# Fitting a minibinder to a Streptomyces SnoaL-like protein

The target is a SnoaL-like domain-containing protein from Streptomyces, and the sequence used may be just one domain of it.

Target sequence: MSAPALPAPHTTPTAPPAPPAPQTAGAGAGAGVDEAAVHALVRDWYAALDRHEEVSGLLRMLAPQGLVMQFPEGTIEGIEGFSLWYETVTHLFFDEIHDITAVHIEPPDPAPGAGGVPGAGGELVRVGVEVRWQTRRWMAPAATSQWLGFDAAQSWTLTPAPDGSLRILTYRVDSLTPLPGSAPL

Starting minibinder, 90 residues: MKIILSEKEPIKEVEIPSKNGTHKVAVERYKSGDEILIRILDNGKNIASALVPDADEVEVDIKVDGDDYKVDVKADGVTTTAKKVISSAI

Here is the predicted structure of the unmutated complex.
Amino acid sequence: MSAPALPAPHTTPTAPPAPPAPQTAGAGAGAGVDEAAVHALVRDWYAALDRHEEVSGLLRMLAPQGLVMQFPEGTIEGIEGFSLWYETVTHLFFDEIHDITAVHIEPPDPAPGAGGVPGAGGELVRVGVEVRWQTRRWMAPAATSQWLGFDAAQSWTLTPAPDGSLRILTYRVDSLTPLPGSAPL
Amino acid sequence: MKIILSEKEPIKEVEIPSKNGTHKVAVERYKSGDEILIRILDNGKNIASALVPDADEVEVDIKVDGDDYKVDVKADGVTTTAKKVISSAI
Repeated sequence: MSAPALPAPHTTPTAPPAPPAPQTAGAGAGAGVDEAAVHALVRDWYAALDRHEEVSGLLRMLAPQGLVMQFPEGTIEGIEGFSLWYETVTHLFFDEIHDITAVHIEPPDPAPGAGGVPGAGGELVRVGVEVRWQTRRWMAPAATSQWLGFDAAQSWTLTPAPDGSLRILTYRVDSLTPLPGSAPL
Repeated sequence: MKIILSEKEPIKEVEIPSKNGTHKVAVERYKSGDEILIRILDNGKNIASALVPDADEVEVDIKVDGDDYKVDVKADGVTTTAKKVISSAI
């Protein structure tokens, strides 16, 4: 009779490697939209929502000033408004899935007037996002839930940050169309 | 009406009379990192929420006028007015 040896160091699973360092972006240089960065931001945003990541993980994707998010129910402003919204919805919904069905990157506006300063309103990137959202809503305080599914069309504006990343400045849900069988919002 | 929530009693239901009838109001407390999320439901519908400082007890003061609510949440000496819920999680 021998007790099994306890497992050697029982390491907690290591967190995934840190994301790559942000790319350095020259102000106004190159003029074109970094489409790979836009797609990465859209994917990272919904992945974070689906995982219910700590709010700090979402805040790094947002403009620290001037944030406006427009939902059918109303508008939230700034990081504090976002944080309340995020904590509210992550305690209401679970098993969230956001399937990105389209990302439409608008071409930059034509150059400002002759000799204009780049960036004076041409730095923003406008993006259309189409997403299929599925989730379960806890019917608090009961131990029951409802399934919800919606196709959403959204309009975002992105602003460059000093670290070279793109950040969400405005976020608008333009439409919601329920999937068959969805409970209402 | 004033309600006290704690970790041992994080959810309470009360009935609040109003000129439009009696509202069955549930108040719920959830720990969220270094803060506490307070949710307010009226007849099962989530109507307002607030983030307040982490505290052993949280006091929720609910006033109802017809279909209108004013909810103040006091925790650790800080009073926060609860805001209407935006429940689109897209």

The site includes a helical stretch from target Ser83 to Leu92, nearby strands bearing Phe71, Trp133 and Trp138, and a loop containing Ala140 and Pro141. All structures and binding effects here are computed predictions, not measurements.

Each variant makes one or two swaps in the binder and is compared with the baseline, the best design so far.

## p.Gly44Arg/p.Ile86Lys

What happens when two loop residues become positively charged? Predicted affinity decreases sharply, and the binder cannot be placed reliably. Binder Gly44 only grazes target Ala140, while Ile86, in the binder's tail, lies against target Phe71, Glu73, Gly74, Ile76 and Trp85. Lysine probably suits that largely nonpolar patch poorly, though either swap could be responsible.

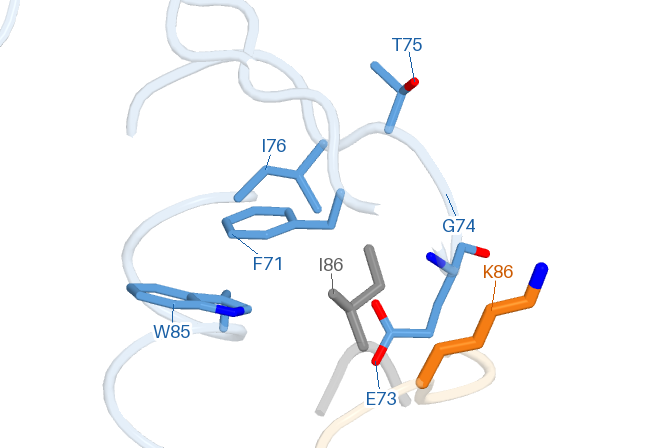
The p.Ile86Lys swap on the baseline pose, with the old side chain gray, the new one orange, and target residues including Phe71, Ile76 and Trp85 blue. Dashes in these pictures mark polar contacts in a single prediction; only those that persist from model to model count as bonds in the text.

## p.Leu41Phe/p.Ser87Pro

How do a ring on strand 4 and a proline in the tail fare? The variant is expected to be a stronger binder and becomes the baseline. Binder Phe41 meets target Ala140, as leucine did. Binder Pro87 rests on target Glu73, giving up serine's hydrogen bonds to it. Next door, binder Ser88 leaves target Phe71 and Glu73 and gains Trp133 and Leu185, while binder Ile86 also loses Glu73. Proline may stiffen the tail in a useful shape, but the swaps are not tested separately.

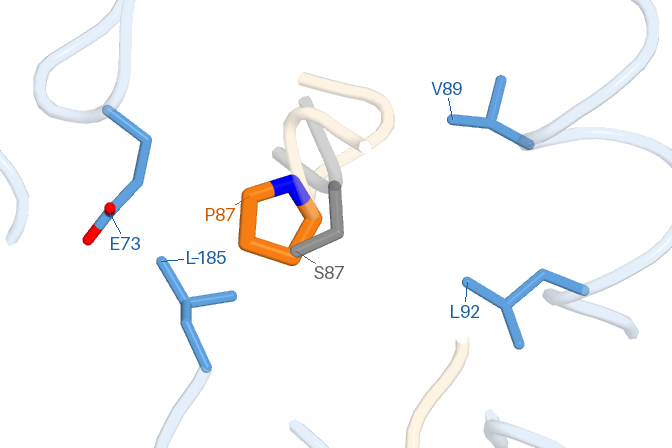
The p.Ser87Pro swap with target Glu73, Val89, Leu92 and Leu185.

## p.Ser88Asp

What does an acid do in the tail? It causes a large decrease in predicted affinity, leaving the docking uncertain. Binder Ser88 makes a backbone hydrogen bond with target Trp85 and touches target Trp133 and Leu185. Shielding a charge from water among these hydrophobic neighbours is likely costly.

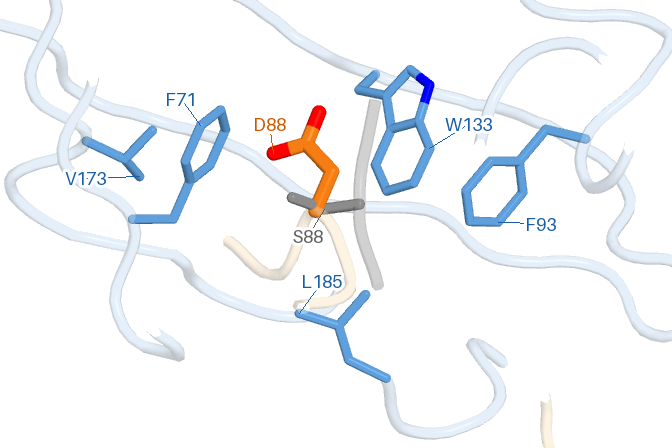
The p.Ser88Asp swap on the baseline pose, near target Phe71, Phe93, Trp133 and Leu185.

## p.Ser32Val

What if valine replaces a serine on strand 3? A much weaker binder is expected, with no dependable pose. Binder Ser32 hydrogen-bonds to target Glu87, which valine's side chain cannot do. Losing that bond may matter in this baseline, although there is no reliable structure to confirm it.

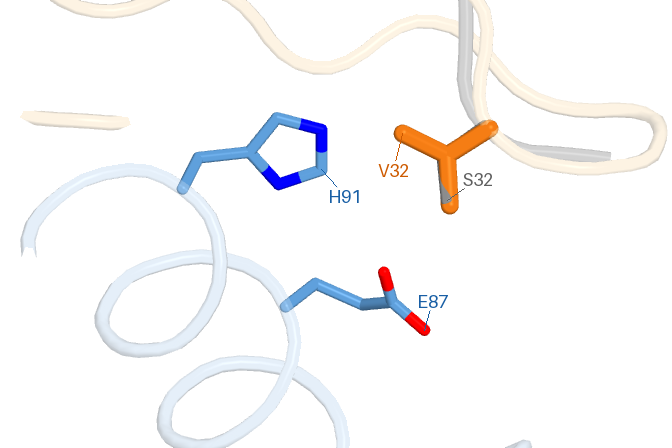
The p.Ser32Val swap beside target Glu87 and His91.

## p.Ile11Pro/p.Val85Phe

How does the binder respond to proline in strand 2 and phenylalanine in the tail? Predicted affinity decreases steeply, and its position becomes unclear. In the baseline, binder Ile11 touches target Pro141 and binder Val85 touches target Thr88. Proline could disrupt the strand's backbone hydrogen bonding, or phenylalanine could crowd the target helix.

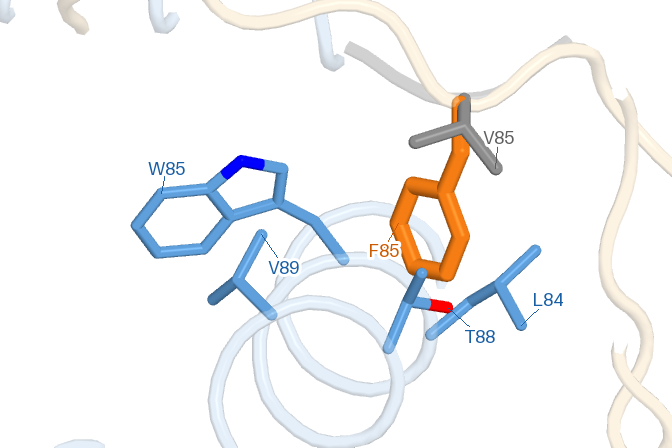
The p.Val85Phe swap on the baseline pose, with target Leu84, Trp85, Thr88 and Val89.

## p.Glu28Phe/p.Glu35Lys

What comes of replacing two glutamates on strands 3 and 4? Predicted affinity increases greatly, and both swaps carry forward. Neither glutamate has a persistent contact with the target. Binder Phe28 now lies against target Trp138, Ala140 and Pro141, and binder Phe41 also reaches Trp138, forming a small aromatic cluster. This hydrophobic packing is the likeliest explanation. Binder Lys35 makes no lasting contact, but a contribution from the changed charge cannot be excluded.

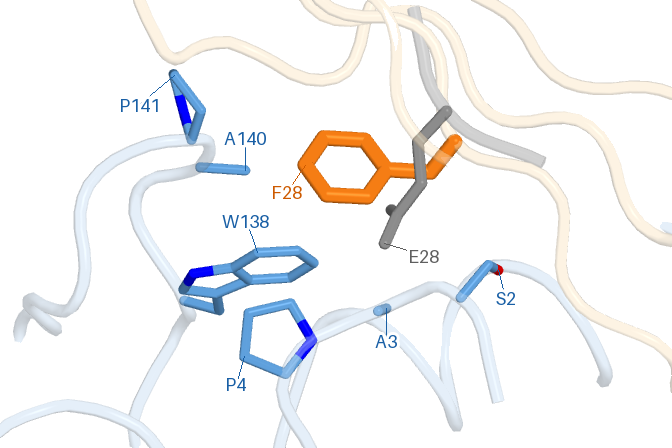
The p.Glu28Phe swap with target Trp138, Ala140 and Pro141.

## p.Ser49Asn

What follows from exchanging one polar residue for another on strand 5? The variant is expected to be a far weaker binder, and its placement is unreliable. Binder Ser49 both nestles against target Thr88 and hydrogen-bonds to it. Asparagine can form hydrogen bonds too, but its longer side chain may not fit the same spacing.

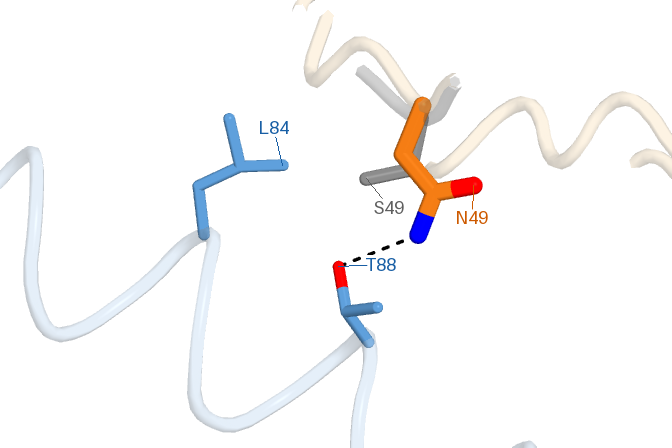
The p.Ser49Asn swap near target Leu84 and Thr88.

## p.Ile90Asn

What is the effect of an amide at the binder's last residue? Predicted affinity decreases heavily, with no trustworthy complex. Binder Ile90 sits against target Trp133, Ala152 and Leu176 and makes a backbone hydrogen bond with target Tyr171. Asparagine is similar in size but polar, so this pocket probably needs a hydrophobic occupant.

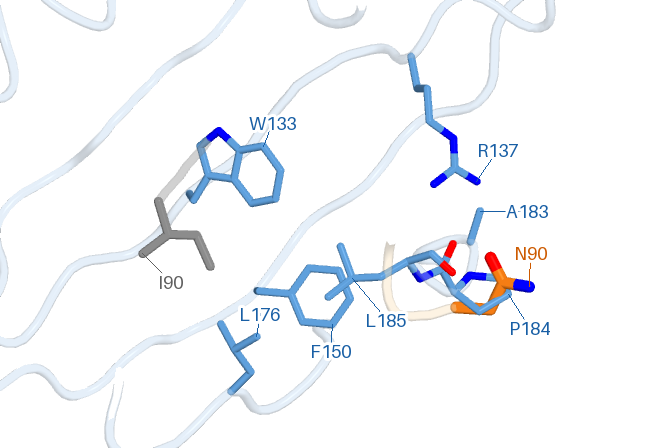
The p.Ile90Asn swap on the baseline pose, near target Trp133, Phe150, Leu176 and Leu185.

## p.Leu37Gln/p.Val85Asn

How do two amides facing the target helix perform? A much weaker binder is expected, without a convincing docked position. Binder Leu37, on strand 4, covers target Glu87 and His91, while binder Val85 meets target Thr88. Even polar residues offer carbon surfaces for packing, which amides may cover less well. Which swap matters more is unresolved.

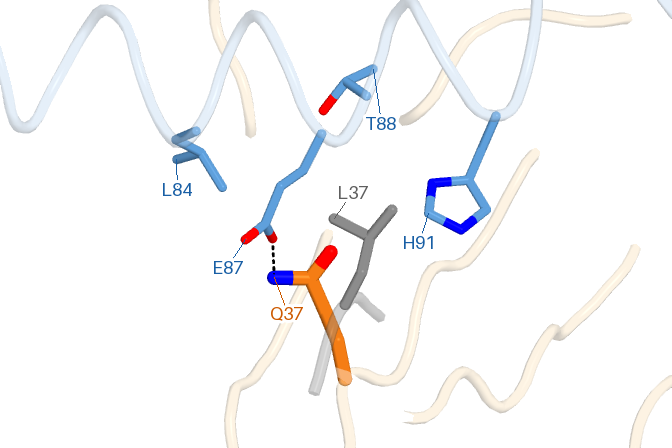
The p.Leu37Gln swap with target Leu84, Glu87, Thr88 and His91.

## p.Ser32Val

What does this swap do in a baseline containing Phe28 and Lys35? Predicted affinity increases, and Val32 is kept. Binder Val32 leans on target Glu87 in place of serine's hydrogen bond, and binder Leu51 loses its contact with Glu87. These contacts alone do not explain the reversal from the earlier attempt. Perhaps the added aromatic packing holds the binder well enough that the bond becomes dispensable, letting valine's packing and preference for strands pay off.

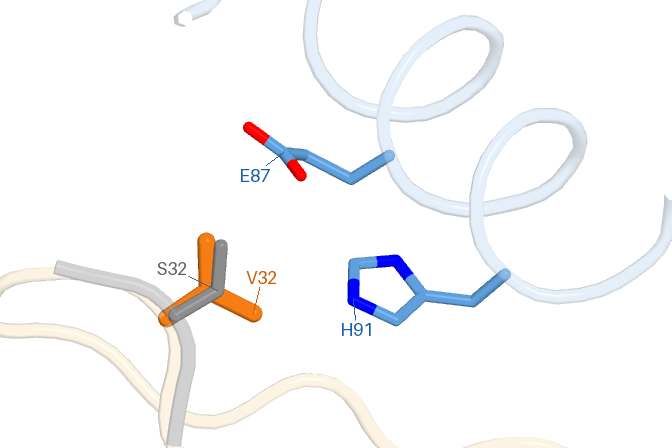
The p.Ser32Val swap next to target Glu87 and His91.

## p.Val32Tyr

What about tyrosine at the same position? The result is a large decrease in predicted affinity and a doubtful pose. Binder Val32 is a compact partner for target Glu87. Tyrosine brings back a hydroxyl, but on a long ring that may be too bulky here.

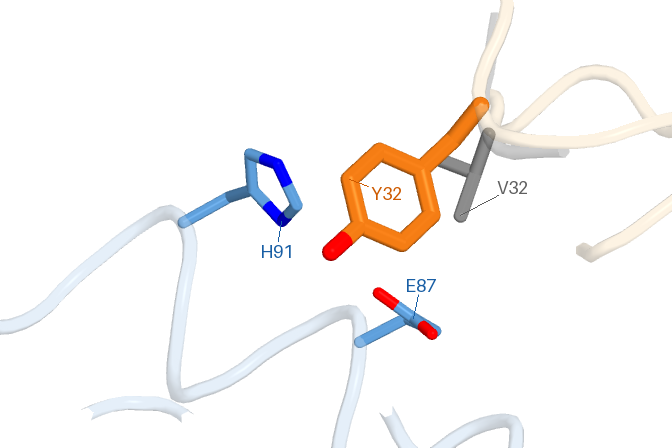
The p.Val32Tyr swap on the baseline pose, beside target Glu87 and His91.

## p.Ile86Ser/p.Pro87Ala

What happens with two smaller residues in the tail? The variant is expected to be a much weaker binder. Binder Ser86 retains target Phe71 but loses isoleucine's contacts with target Gly74, Ile76 and Trp85. Binder Ala87 makes a backbone hydrogen bond with target Glu73, where proline simply rested.

Elsewhere, binder Val85 gains target Leu84 and Trp85, and binder Leu51 regains target Glu87. Binder Phe41 and Asn46 lose target Trp138 and Leu92, respectively. The gains seem not to make up for reduced hydrophobic burial, a looser tail, or both.

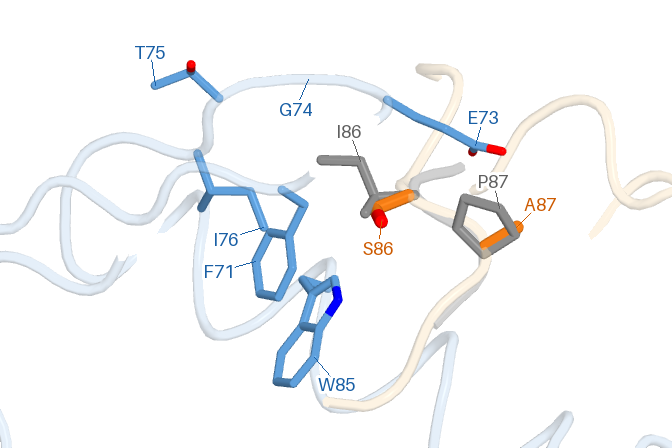
The p.Ile86Ser/p.Pro87Ala swaps with target Phe71, Glu73, Ile76 and Trp85.

## p.Ala50Ser/p.Lys83Glu

How do a hydroxyl on strand 5 and a charge reversal in the tail play out? Predicted affinity decreases sharply. Binder residue 50 only brushes target Leu84, and binder residue 83 rests against it, both before and after. The contacts therefore offer no explanation, and neither swap can be singled out.

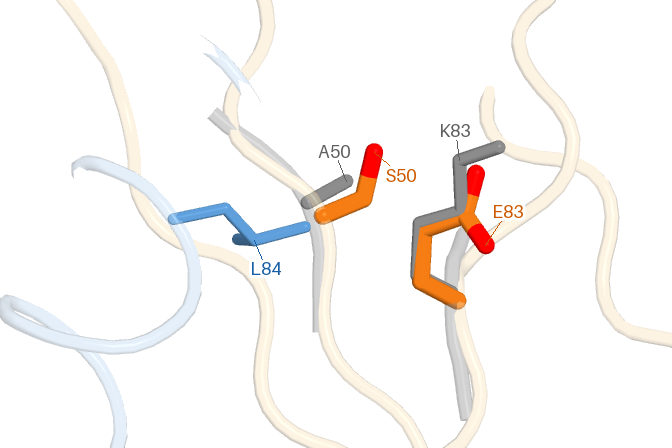
The p.Ala50Ser/p.Lys83Glu swaps near target Leu84.

## p.Ser49Phe/p.Ala50Trp

What do two neighbouring aromatics do on strand 5? A far weaker binder is expected, and no reliable arrangement emerges. Phenylalanine removes the hydroxyl that binder Ser49 offers target Thr88, while tryptophan replaces an alanine that skims target Leu84. Either ring could crowd the interface or disturb the binder's fold.

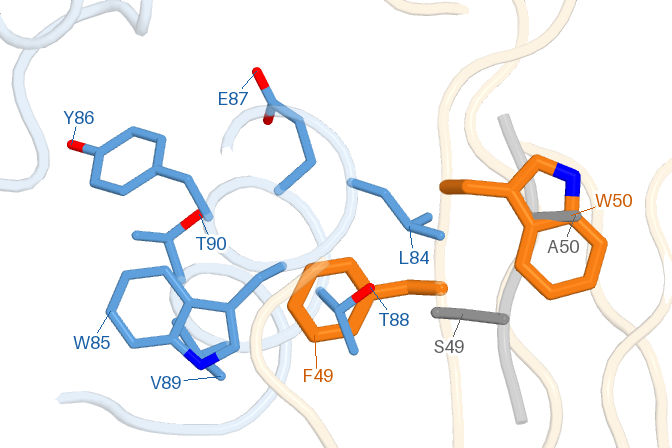
The p.Ser49Phe/p.Ala50Trp swaps on the baseline pose, along target Leu84 to Thr90.

## p.Leu51Trp

What if a leucine on strand 5 grows to tryptophan? Predicted affinity decreases greatly, and the binding position is uncertain. Binder Leu51 pairs with target Leu84. Tryptophan is also hydrophobic, so its size and rigid shape are the likelier problem.

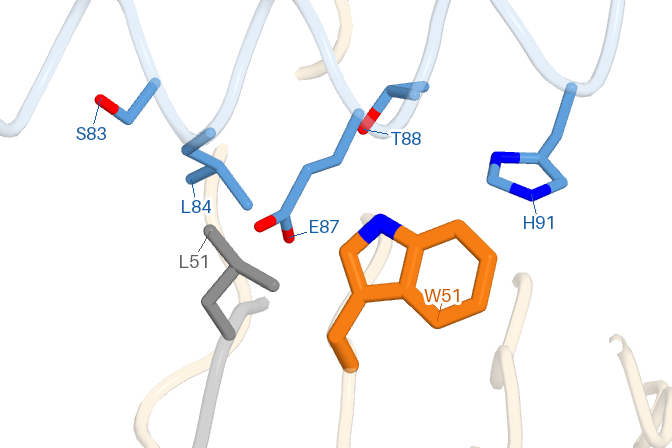
The p.Leu51Trp swap with target Ser83, Leu84, Glu87, Thr88 and His91.

## The resulting design

The best design carries p.Glu28Phe/p.Ser32Val/p.Glu35Lys/p.Leu41Phe/p.Ser87Pro. It is expected to be a far stronger binder than the starting design, and its interface is modelled with confidence.

Final sequence: MKIILSEKEPIKEVEIPSKNGTHKVAVFRYKVGDKILIRIFDNGKNIASALVPDADEVEVDIKVDGDDYKVDVKADGVTTTAKKVIPSAI

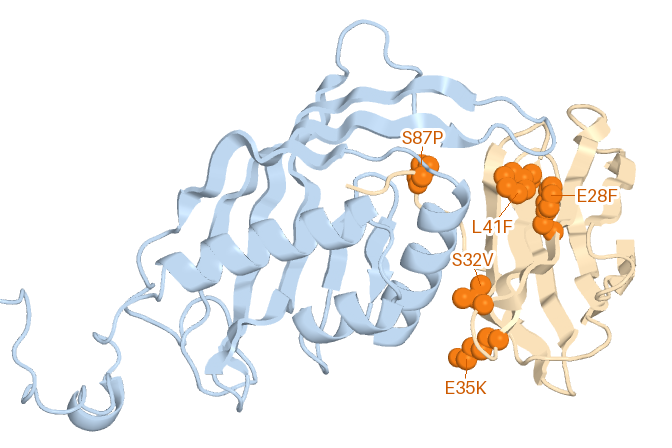
The whole final complex, with the target pale blue, the binder pale orange, and side chains that differ from the start as orange spheres.

## What this target wants from a binder

The predictions favor a tail that fills the target's hydrophobic pockets. Binder Ile86 covers target Phe71, Ile76 and Trp85, and binder Ile90 meets target Trp133, Ala152 and Leu176. Between them, Pro87 and the small, uncharged Ser88 and Ala89 fit well, with backbone hydrogen bonds helping to hold the tail down.

Around target Trp138, Ala140 and Pro141, the predictions favor aromatic rings at binder positions 28 and 41, although each arrived with another swap.

Along the target helix, they favor modest side chains: binder Ser49 bonding to target Thr88, and binder Leu37, Leu51 and Val85 supplying nonpolar packing. Binder Tyr30 and Arg39 engage target His91 but were never varied. Valine at binder position 32 is favored only once Phe28 and Lys35 are present.

The predictions argue against an acid at binder position 88, a polar residue at 90, and larger side chains at 49 or 51 or tyrosine at 32. Paired swaps also suggest caution with polar residues at 37, 85 and 86, and with changes at 50 and 83.